# Changing an antibody Fv against an SgcJ/EcaC family oxidoreductase

The target was a bacterial SgcJ/EcaC family oxidoreductase.

Target sequence: MDLDSSIESIVSTIENGWNEKKGEKYAEAFTEDAEFISITGKYLSGKNEITEWHNDIFEGVYSNTMLKVTVERTRQITDEIASVDSHFEFLQKGGTYFAPGWVLSHAVLKNTNEGWKILQLNNTVPYEPSR

Starting heavy (HC) and light (LC) variable domains, each numbered sequentially: VH: EVQLVESGGGLIQPGGSLRLSCAASGLDFSRYAFSWVRQAPGKGLEWVSVISPSGDTFYADSVKGRFTISRDNSKNTLYLQMNSLRAEDTAVYYCARAQWFRWSWGQGTLVTVSS VL: DIQMTQSPSSLSASVGDRVTITCQASQDISGVLNWYQQKPGKAPKLLIYDLLLPYTGVPSRFSGSGSGTDFTFTISSLQPEDIATYYCQQLYNSPLTFGQGTRLEIK

Modelled complex:
């Protein structure tokens, strides 16, 4: 599967996993040894930790949110490594309010025998400097 | 630095219409959600409306069907179209950029609905 | 709609006093709450956000606490520049409602 088709599949997987509130579905987009850094700087190592952490947040403040992902930049670095920058928009479930903001997601992808998967994902909450 | 500047306020008769604008700078406008919040003279803050980066809109019950929030990403401008205005719509109207819980506010524009 | 009830509605205190303002939500909001300061003729200024964390550049005398439905905003030692009206706002579910406000004055 080429990079663009794999990116579309990855986006669909993480959107569906988030919107169904299923950490295991969300984590299908990741390699088994993937690394994840949350907006609060929490490290998650491996697909199991990524799954469990997302299931936990789906029981909390994110339980009423929907995710929309817009790919902003794609860079193929080698035949086996690429990066993708995406705008993660969070909306409130049930057609009420959007989630309060957006997250800039930087993903490093690895080409595997199952197609391209997320090897590393770092999330940032961008703010404009106050000074 | 994020700057939000509201305009378009003024005096209008009940039943009239008015369009507010909020010009934004110092940010990548298209990435953010924006809200309108109003404050009647001497009263507290009342949330009015919000528009998401993707264009989804939400309204307080008190303004549904009368007010329309919109955005023009090419002009970095947020709008509030207010129709069928009532005396109780008299307020200072603030625009606010929402980023999670961190909201940045404009200076406000006064709308007075009076005969 | 989630109703936010602040108390007291007004408060007089002396410079150096400890000031406490409370906000009660009509349902559990999972700590998803902001506190704002508003001076006359000015837009609201964010002081405390999400999980009761202070915003960057907010003086250390301002703090938030609470959980579930009951939330407290504290000024540990009141300063003359703290005269303002203070609001809580829940961001858990639409509409994103504010408390009715607490006016703080110096004795």
């Amino acid at each position: 599967m080429d990079l663009d088709s794999s990116i579309e599949s990855i986006v669909s997987t993480i959107e569906n996993g988030w919107n169904e509130k299923k950490g295991e579905k969300y984590a299908e987009a990741f390699t088994e040894d993937a690394e994840f850094i949350s907006i609060t700087g929490k490290y998650l190592s491996g697909k199991n930790e990524i799954t469990e952490w997302h299931n936990d947040i789906f029981e909390g403040v994110y339980s009423n949110t929907m995710l929309k992902v817009t790919v902003e930049r794609t860079r193929q670095i080698t035949d086996e490594i690429a990066s993708v920058d995406s705008h993660f928009e969070f909306l409130q479930k049930g057609g009420t309010y959007f989630a309060p903001g957006w997250v800039l997601s930087h993903a490093v992808l690895k080409n595997t025998n199952e197609g391209w998967k997320i090897l590393q994902l770092n999330n940032t909450v961008p703010y404009e400097p106050s000074r | 630095e994020v700057q939000l500047v509201e305009s378009g306020g003024g005096l209008i008769q009940p039943g009239g219409s008015l369009r507010l604008s909020c010009a934004a700078s110092g940010l990548d406008f298209s990435r953010y959600a924006f809200s309108w919040v109003r404050q009647a003279p001497g009263k507290g803050l009342e949330w009015v409306s919000v528009i998401s980066p993707s264009g989804d809109t939400f309204y307080a019950d008190s303004v549904k069907g009368r007010f329309t929030i919109s955005r023009d990403n090419s002009k970095n401008t947020l709008y509030l179209q207010m129709n069928s205005l009532r005396a109780e719509d008299t307020a200072v109207y603030y625009c606010a950029r929402a980023q999670w819980f961190r909201w940045s506010w404009g200076q406000g524009t006064l709308v007075t609905v009076s005969s | 709609d989630i109703q936010m009830t602040q108390s007291p509605s007004s408060l007089s205190a002396s410079v150096g006093d400890r000031v406490t303002i409370t906000c009660q939500a009509s349902q559990d909001i999972s700590g998803v709450l902001n506190w704002y300061q508003q001076k006359p003729g000015k837009a609201p200024k964010l002081l405390i956000y999400d999980l009761l964390l202070p915003y960057t550049g907010v003086p250390s005398r301002f703090s938030g606490s609470g959980s579930g439905t009951d939330f407290t905003f504290t000024i540990s030692s009141l300063q003359p520049e703290d005269i303002a009206t203070y609001y809580c706002q829940q961001l858990y579910n639409s509409p994103l409602t504010f408390g009715q406000g607490t006016r703080l004055e110096i004795k």

All structures and binding effects here come from computation rather than measurement.

## HC L27H, Y59R and R97K

These changes were expected to weaken binding. HC L27 had rested against target E128 and HC R97 had formed a salt bridge with it, while HC Y59 had no stable contact. The candidate could not be placed reliably, so disruption around E128 was only a possible explanation.

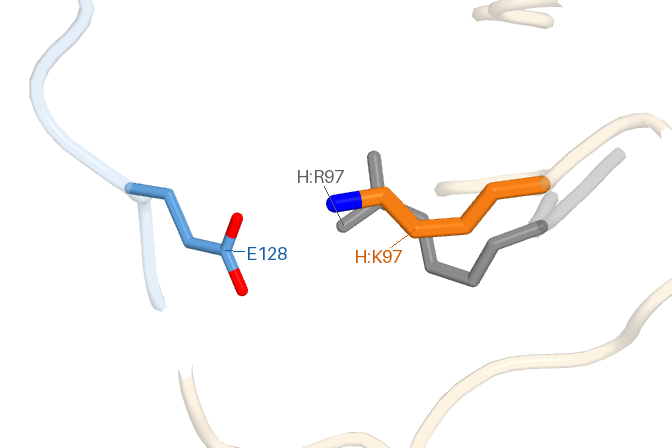
HC R97K near target E128, with the old side chain gray, the new one orange and target residues blue. Only one of the repeated predictions is pictured each time, with dashes for its possible hydrogen bonds; a bond that most other predictions lack is treated as absent in the text.

## HC R31K and I51P, LC L96V

This candidate was a large predicted regression from the starting design, and its placement was also uncertain. HC R31 had bridged to target E72 and touched H87 and W102, whereas LC L96 only grazed target Y97. HC I51 made no stable contact, but proline there may have distorted CDR-H2.

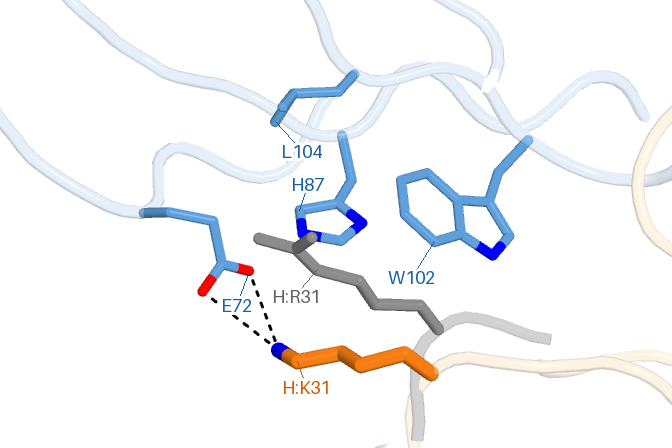
HC R31K with target E72, H87, W102 and L104.

## LC V32L

With this change, predicted binding improved. Valine in CDR-L1 had touched target V61; leucine also reached F98, and LC L96 gained contact with target P100. The longer side chain probably covered this hydrophobic patch better. The candidate became the working design.

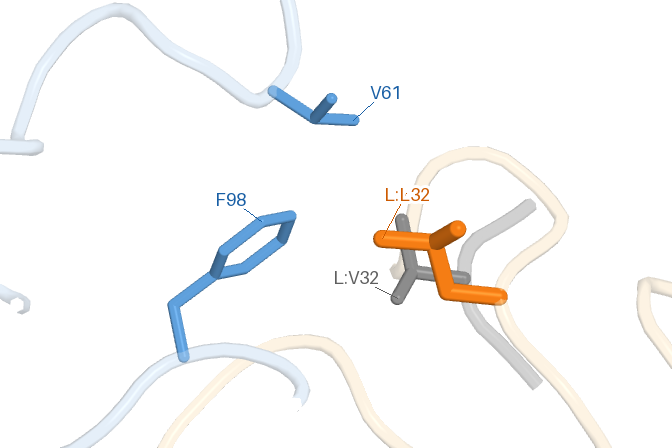
LC V32L with target V61 and F98.

## HC P53L, LC S30Y and S94T

This candidate's complex was predicted to be tighter than the working design's. In CDR-H2, HC L53 kept proline's contacts with target H87 and E89, reached G101 and W102, and hydrogen-bonded to E89 through its backbone, which, unlike proline's, has an NH to donate.

LC Y30 lay against target G60 and V61, where serine had only brushed V61. LC T94 kept serine's hydrogen bond to the target Y97 backbone and added one between backbones. Any could have helped, and all were carried forward.

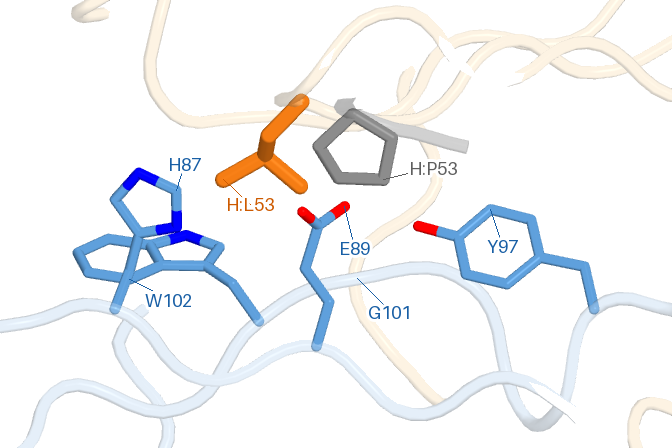
HC P53L with target H87, E89, Y97, G101 and W102.

## HC W100F, LC L53K, Y55Q and N93D

The modelled interaction suffered badly with these changes. HC W100, in CDR-H3, had nestled among target I39, Y62, F90, F98, V103, V125 and their neighbours, with a backbone hydrogen bond to P100. The smaller phenylalanine retained only V125, making it the likeliest cause. LC D93 also lost asparagine's hydrogen bond to target T96, while LC positions 53 and 55 had no stable contacts before or after.

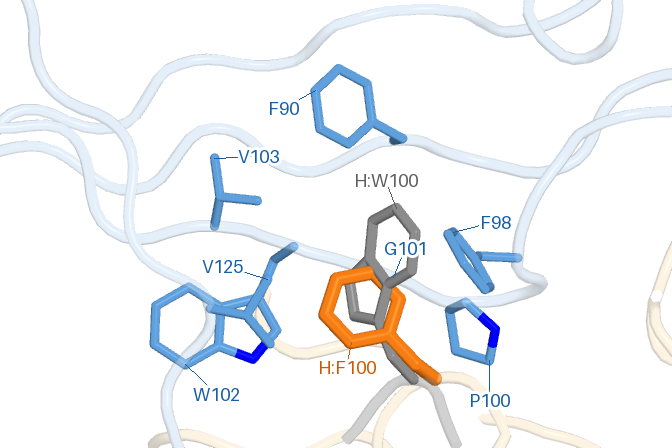
HC W100F with target F90, F98, P100, G101, W102, V103 and V125.

## HC S52V, D56A, W100T and R102T

Predicted affinity worsened sharply for this candidate. HC V52 could not make serine's hydrogen bond to target E89, HC A56 lost the salt bridge to K68, and HC T102 lost contact with Y127. HC T100 touched target V125 and bonded to the W102 backbone, but left most of tryptophan's pocket empty. These losses could not be weighed separately.

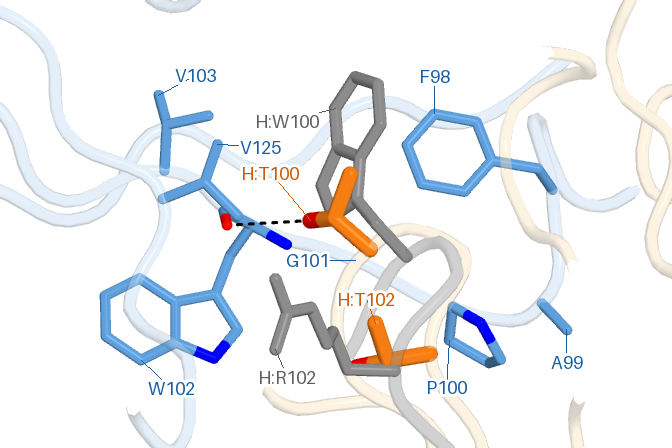
HC W100T and R102T with target F98 through V103, and V125.

## HC L53N and W100Y

This pair was expected to weaken binding greatly. HC N53 hydrogen-bonded to target H87 and still touched W102, but gave up E89 and G101. HC Y100 made backbone bonds to target A99 and P100 and touched V125, yet missed most of the pocket. Another aromatic ring apparently could not replace tryptophan, although HC L53N may have shared responsibility.

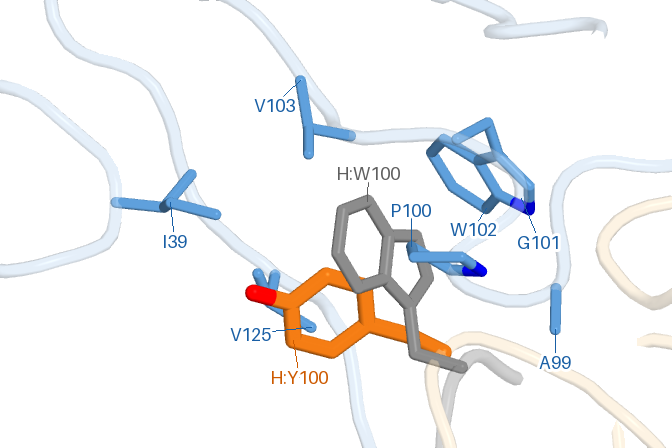
HC W100Y with target I39, A99 through V103, and V125.

## HC D56Q, LC Y55N and Y92S

This candidate fell far behind the working design in predicted binding. Neutral HC Q56 traded the salt bridge with target K68 for contact with L91. In CDR-L3, LC S92 kept its backbone bond to target Q92 but lost tyrosine's contact with F98. Either loss could have mattered; LC position 55 again had no stable contact.

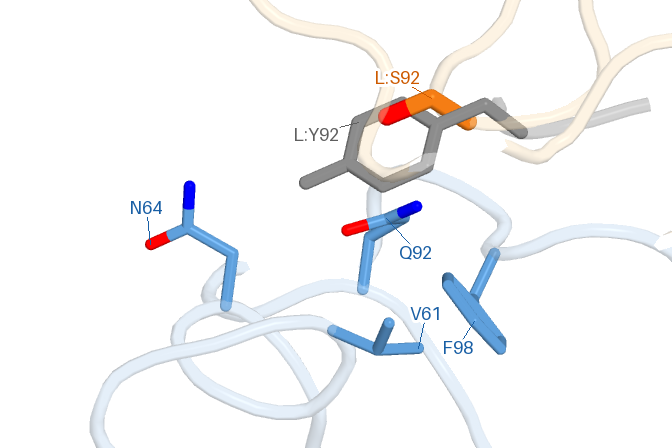
LC Y92S with target V61, N64, Q92 and F98.

## HC Q99F and LC T56Q

These changes brought a decline in predicted binding. HC Q99 had hydrogen-bonded to the backbone of target W102 and P126. Phenylalanine lay against both and V125, but its ring could not supply those bonds. LC Q56 also lost threonine's hydrogen bond to target S130.

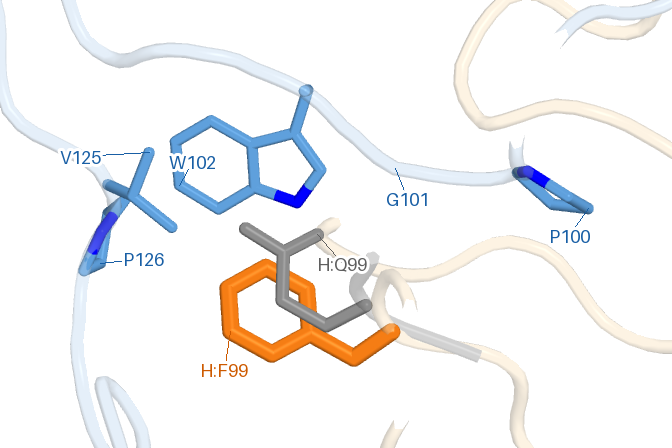
HC Q99F with target P100, G101, W102, V125 and P126.

## HC Q99F

With this change alone, the complex was predicted to be less tight than the working design's. The same bonds to target W102 and P126 disappeared, so LC T56Q was not needed for a decline. The target backbone here seemed to favor a polar partner over added hydrophobic surface.

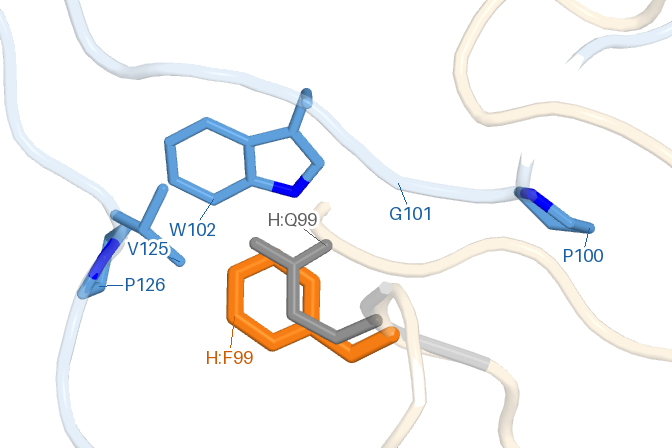
HC Q99F alone, with target P100, G101, W102, V125 and P126.

## HC R31V and A33P

The modelled interaction benefited from these CDR-H1 changes. HC V31 surrendered the salt bridge to target E72, but kept the W102 contacts and added H87. HC P33 added target G101 to alanine's contacts with Y97 and P100, and may have stiffened the loop. The salt bridge was dispensable in this pairing, and both changes joined the working design.

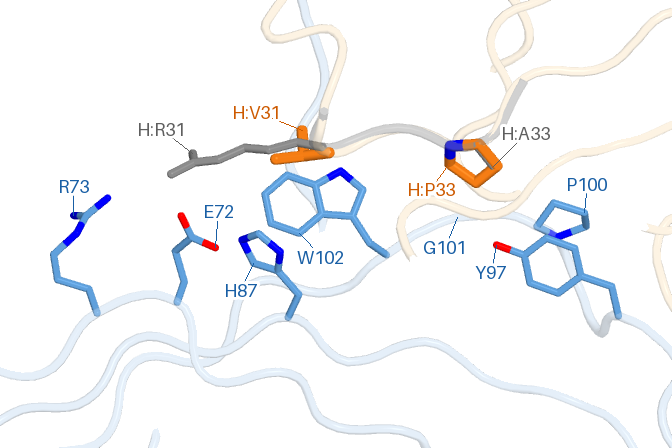
HC A33P and R31V with target E72, R73, H87, Y97, P100, G101 and W102.

## HC D28T and A98Q, LC L51A and N93D

Predicted affinity improved with this set, which was carried forward. HC position 28 still only grazed target E128, HC Q98 lost alanine's contact with P100, and LC position 51 had no stable contact. LC D93 preserved the contact with target Q92 and, this time, the hydrogen bond to T96.

Nearby, HC V31 shifted from target W102 toward L104 and P126, while HC P33 lost Y97 and P100. The contacts did not clearly explain the gain.

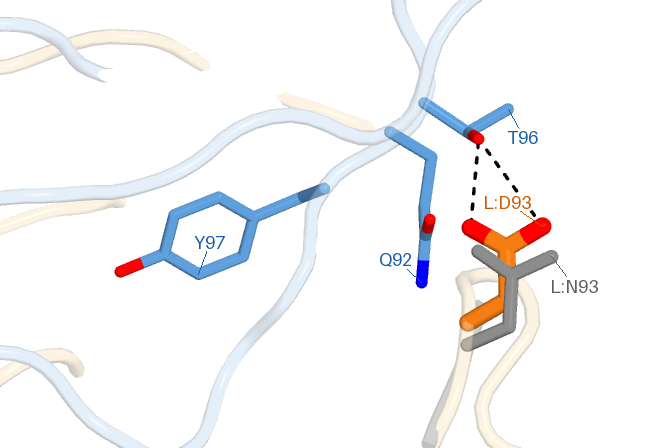
LC N93D with target Q92, T96 and Y97.

## HC S54G and LC Y30R

These changes were expected to weaken binding substantially. Without serine's hydroxyl, HC G54 lost side-chain hydrogen bonds to target K68 and E89, keeping only the backbone bond to E89. LC R30 still touched target V61 but no longer covered G60. Both losses plausibly contributed.

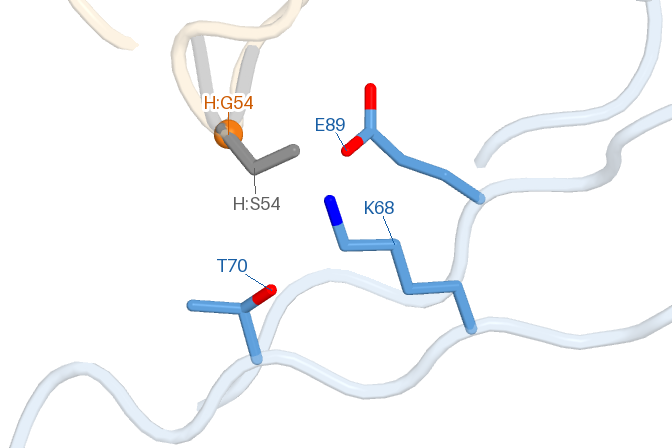
HC S54G with target K68, T70 and E89.

## HC L53W

This single change was a large predicted regression from the working design. Tryptophan kept leucine's contacts with target H87, E89 and W102, added a hydrogen bond to H87, and reached L104. HC V31 lost L104, and HC V2 lost target E128. Crowding was possible, but the contacts alone did not explain so large a decline.

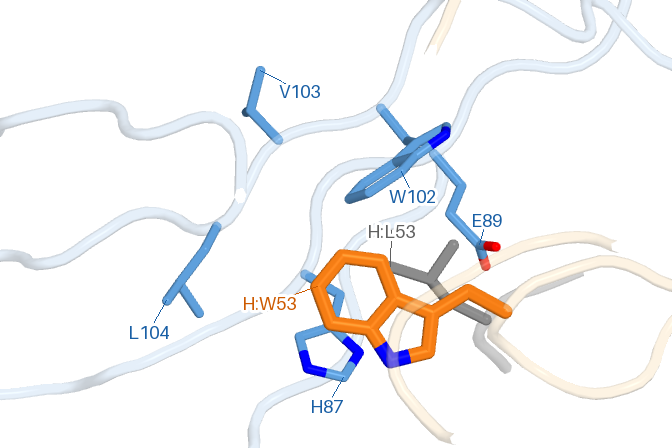
HC L53W with target H87, E89, W102, V103 and L104.

## HC L53E, LC Y92I and T94M

These changes produced a steep decline in predicted binding, with no trustworthy placement. HC E53 may have been repelled by target E89, which leucine had touched. LC Y92 had covered target V61, Q92 and F98, and LC T94 had bonded to the Y97 backbone; their replacements lacked the ring and the hydroxyl, respectively.

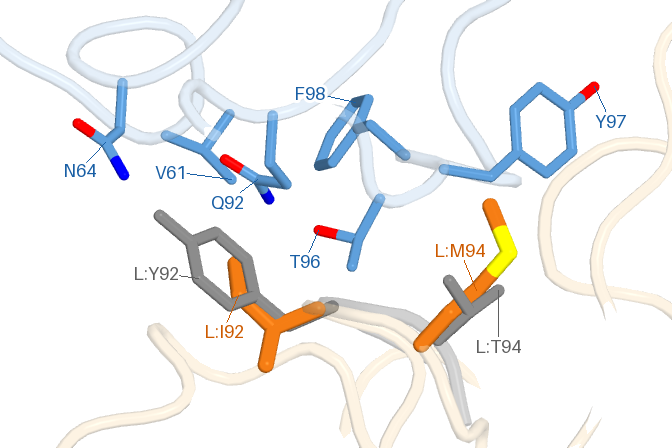
LC Y92I and T94M, laid onto the earlier design's pose, with target V61, N64, Q92, T96, Y97 and F98.

## The resulting design

The best design carried HC D28T, R31V, A33P, P53L and A98Q, with LC S30Y, V32L, L51A, N93D and S94T. It had a confidently modelled interface and was predicted to bind far better than the start.

Final sequence: VH: EVQLVESGGGLIQPGGSLRLSCAASGLTFSVYPFSWVRQAPGKGLEWVSVISLSGDTFYADSVKGRFTISRDNSKNTLYLQMNSLRAEDTAVYYCARQQWFRWSWGQGTLVTVSS VL: DIQMTQSPSSLSASVGDRVTITCQASQDIYGLLNWYQQKPGKAPKLLIYDALLPYTGVPSRFSGSGSGTDFTFTISSLQPEDIATYYCQQLYDTPLTFGQGTRLEIK

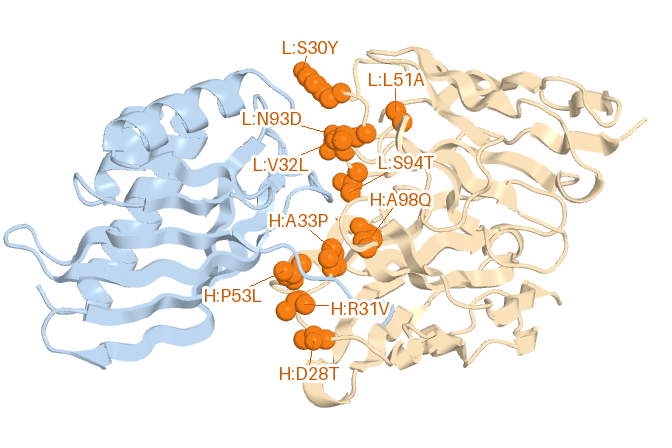
The final complex, with the target pale blue, the binder pale orange and side chains that differ from the start as orange spheres.

## What this target wants

The predictions favored well-fitted hydrophobic side chains: leucine at LC 32 against target V61 and F98, leucine at HC 53 against H87 and W102, and tryptophan at HC 100 near I39 and V125. Tyrosines at LC 30 and 92, and HC V31 with P33, also belonged to the favored design. Most of this evidence came from grouped changes; only LC V32L, HC Q99F and HC L53W were isolated.

The favored polar groups were glutamine at HC 99 for the target P126 backbone, HC S52, S54 and D56 for K68 and E89, HC Y32 and R97 for E128, and LC T94 for the Y97 backbone.

The predictions argued against shrinking HC W100, putting phenylalanine at HC 99, stripping CDR-H2 of its polar groups, or making HC 53 very bulky or, less certainly, polar or acidic.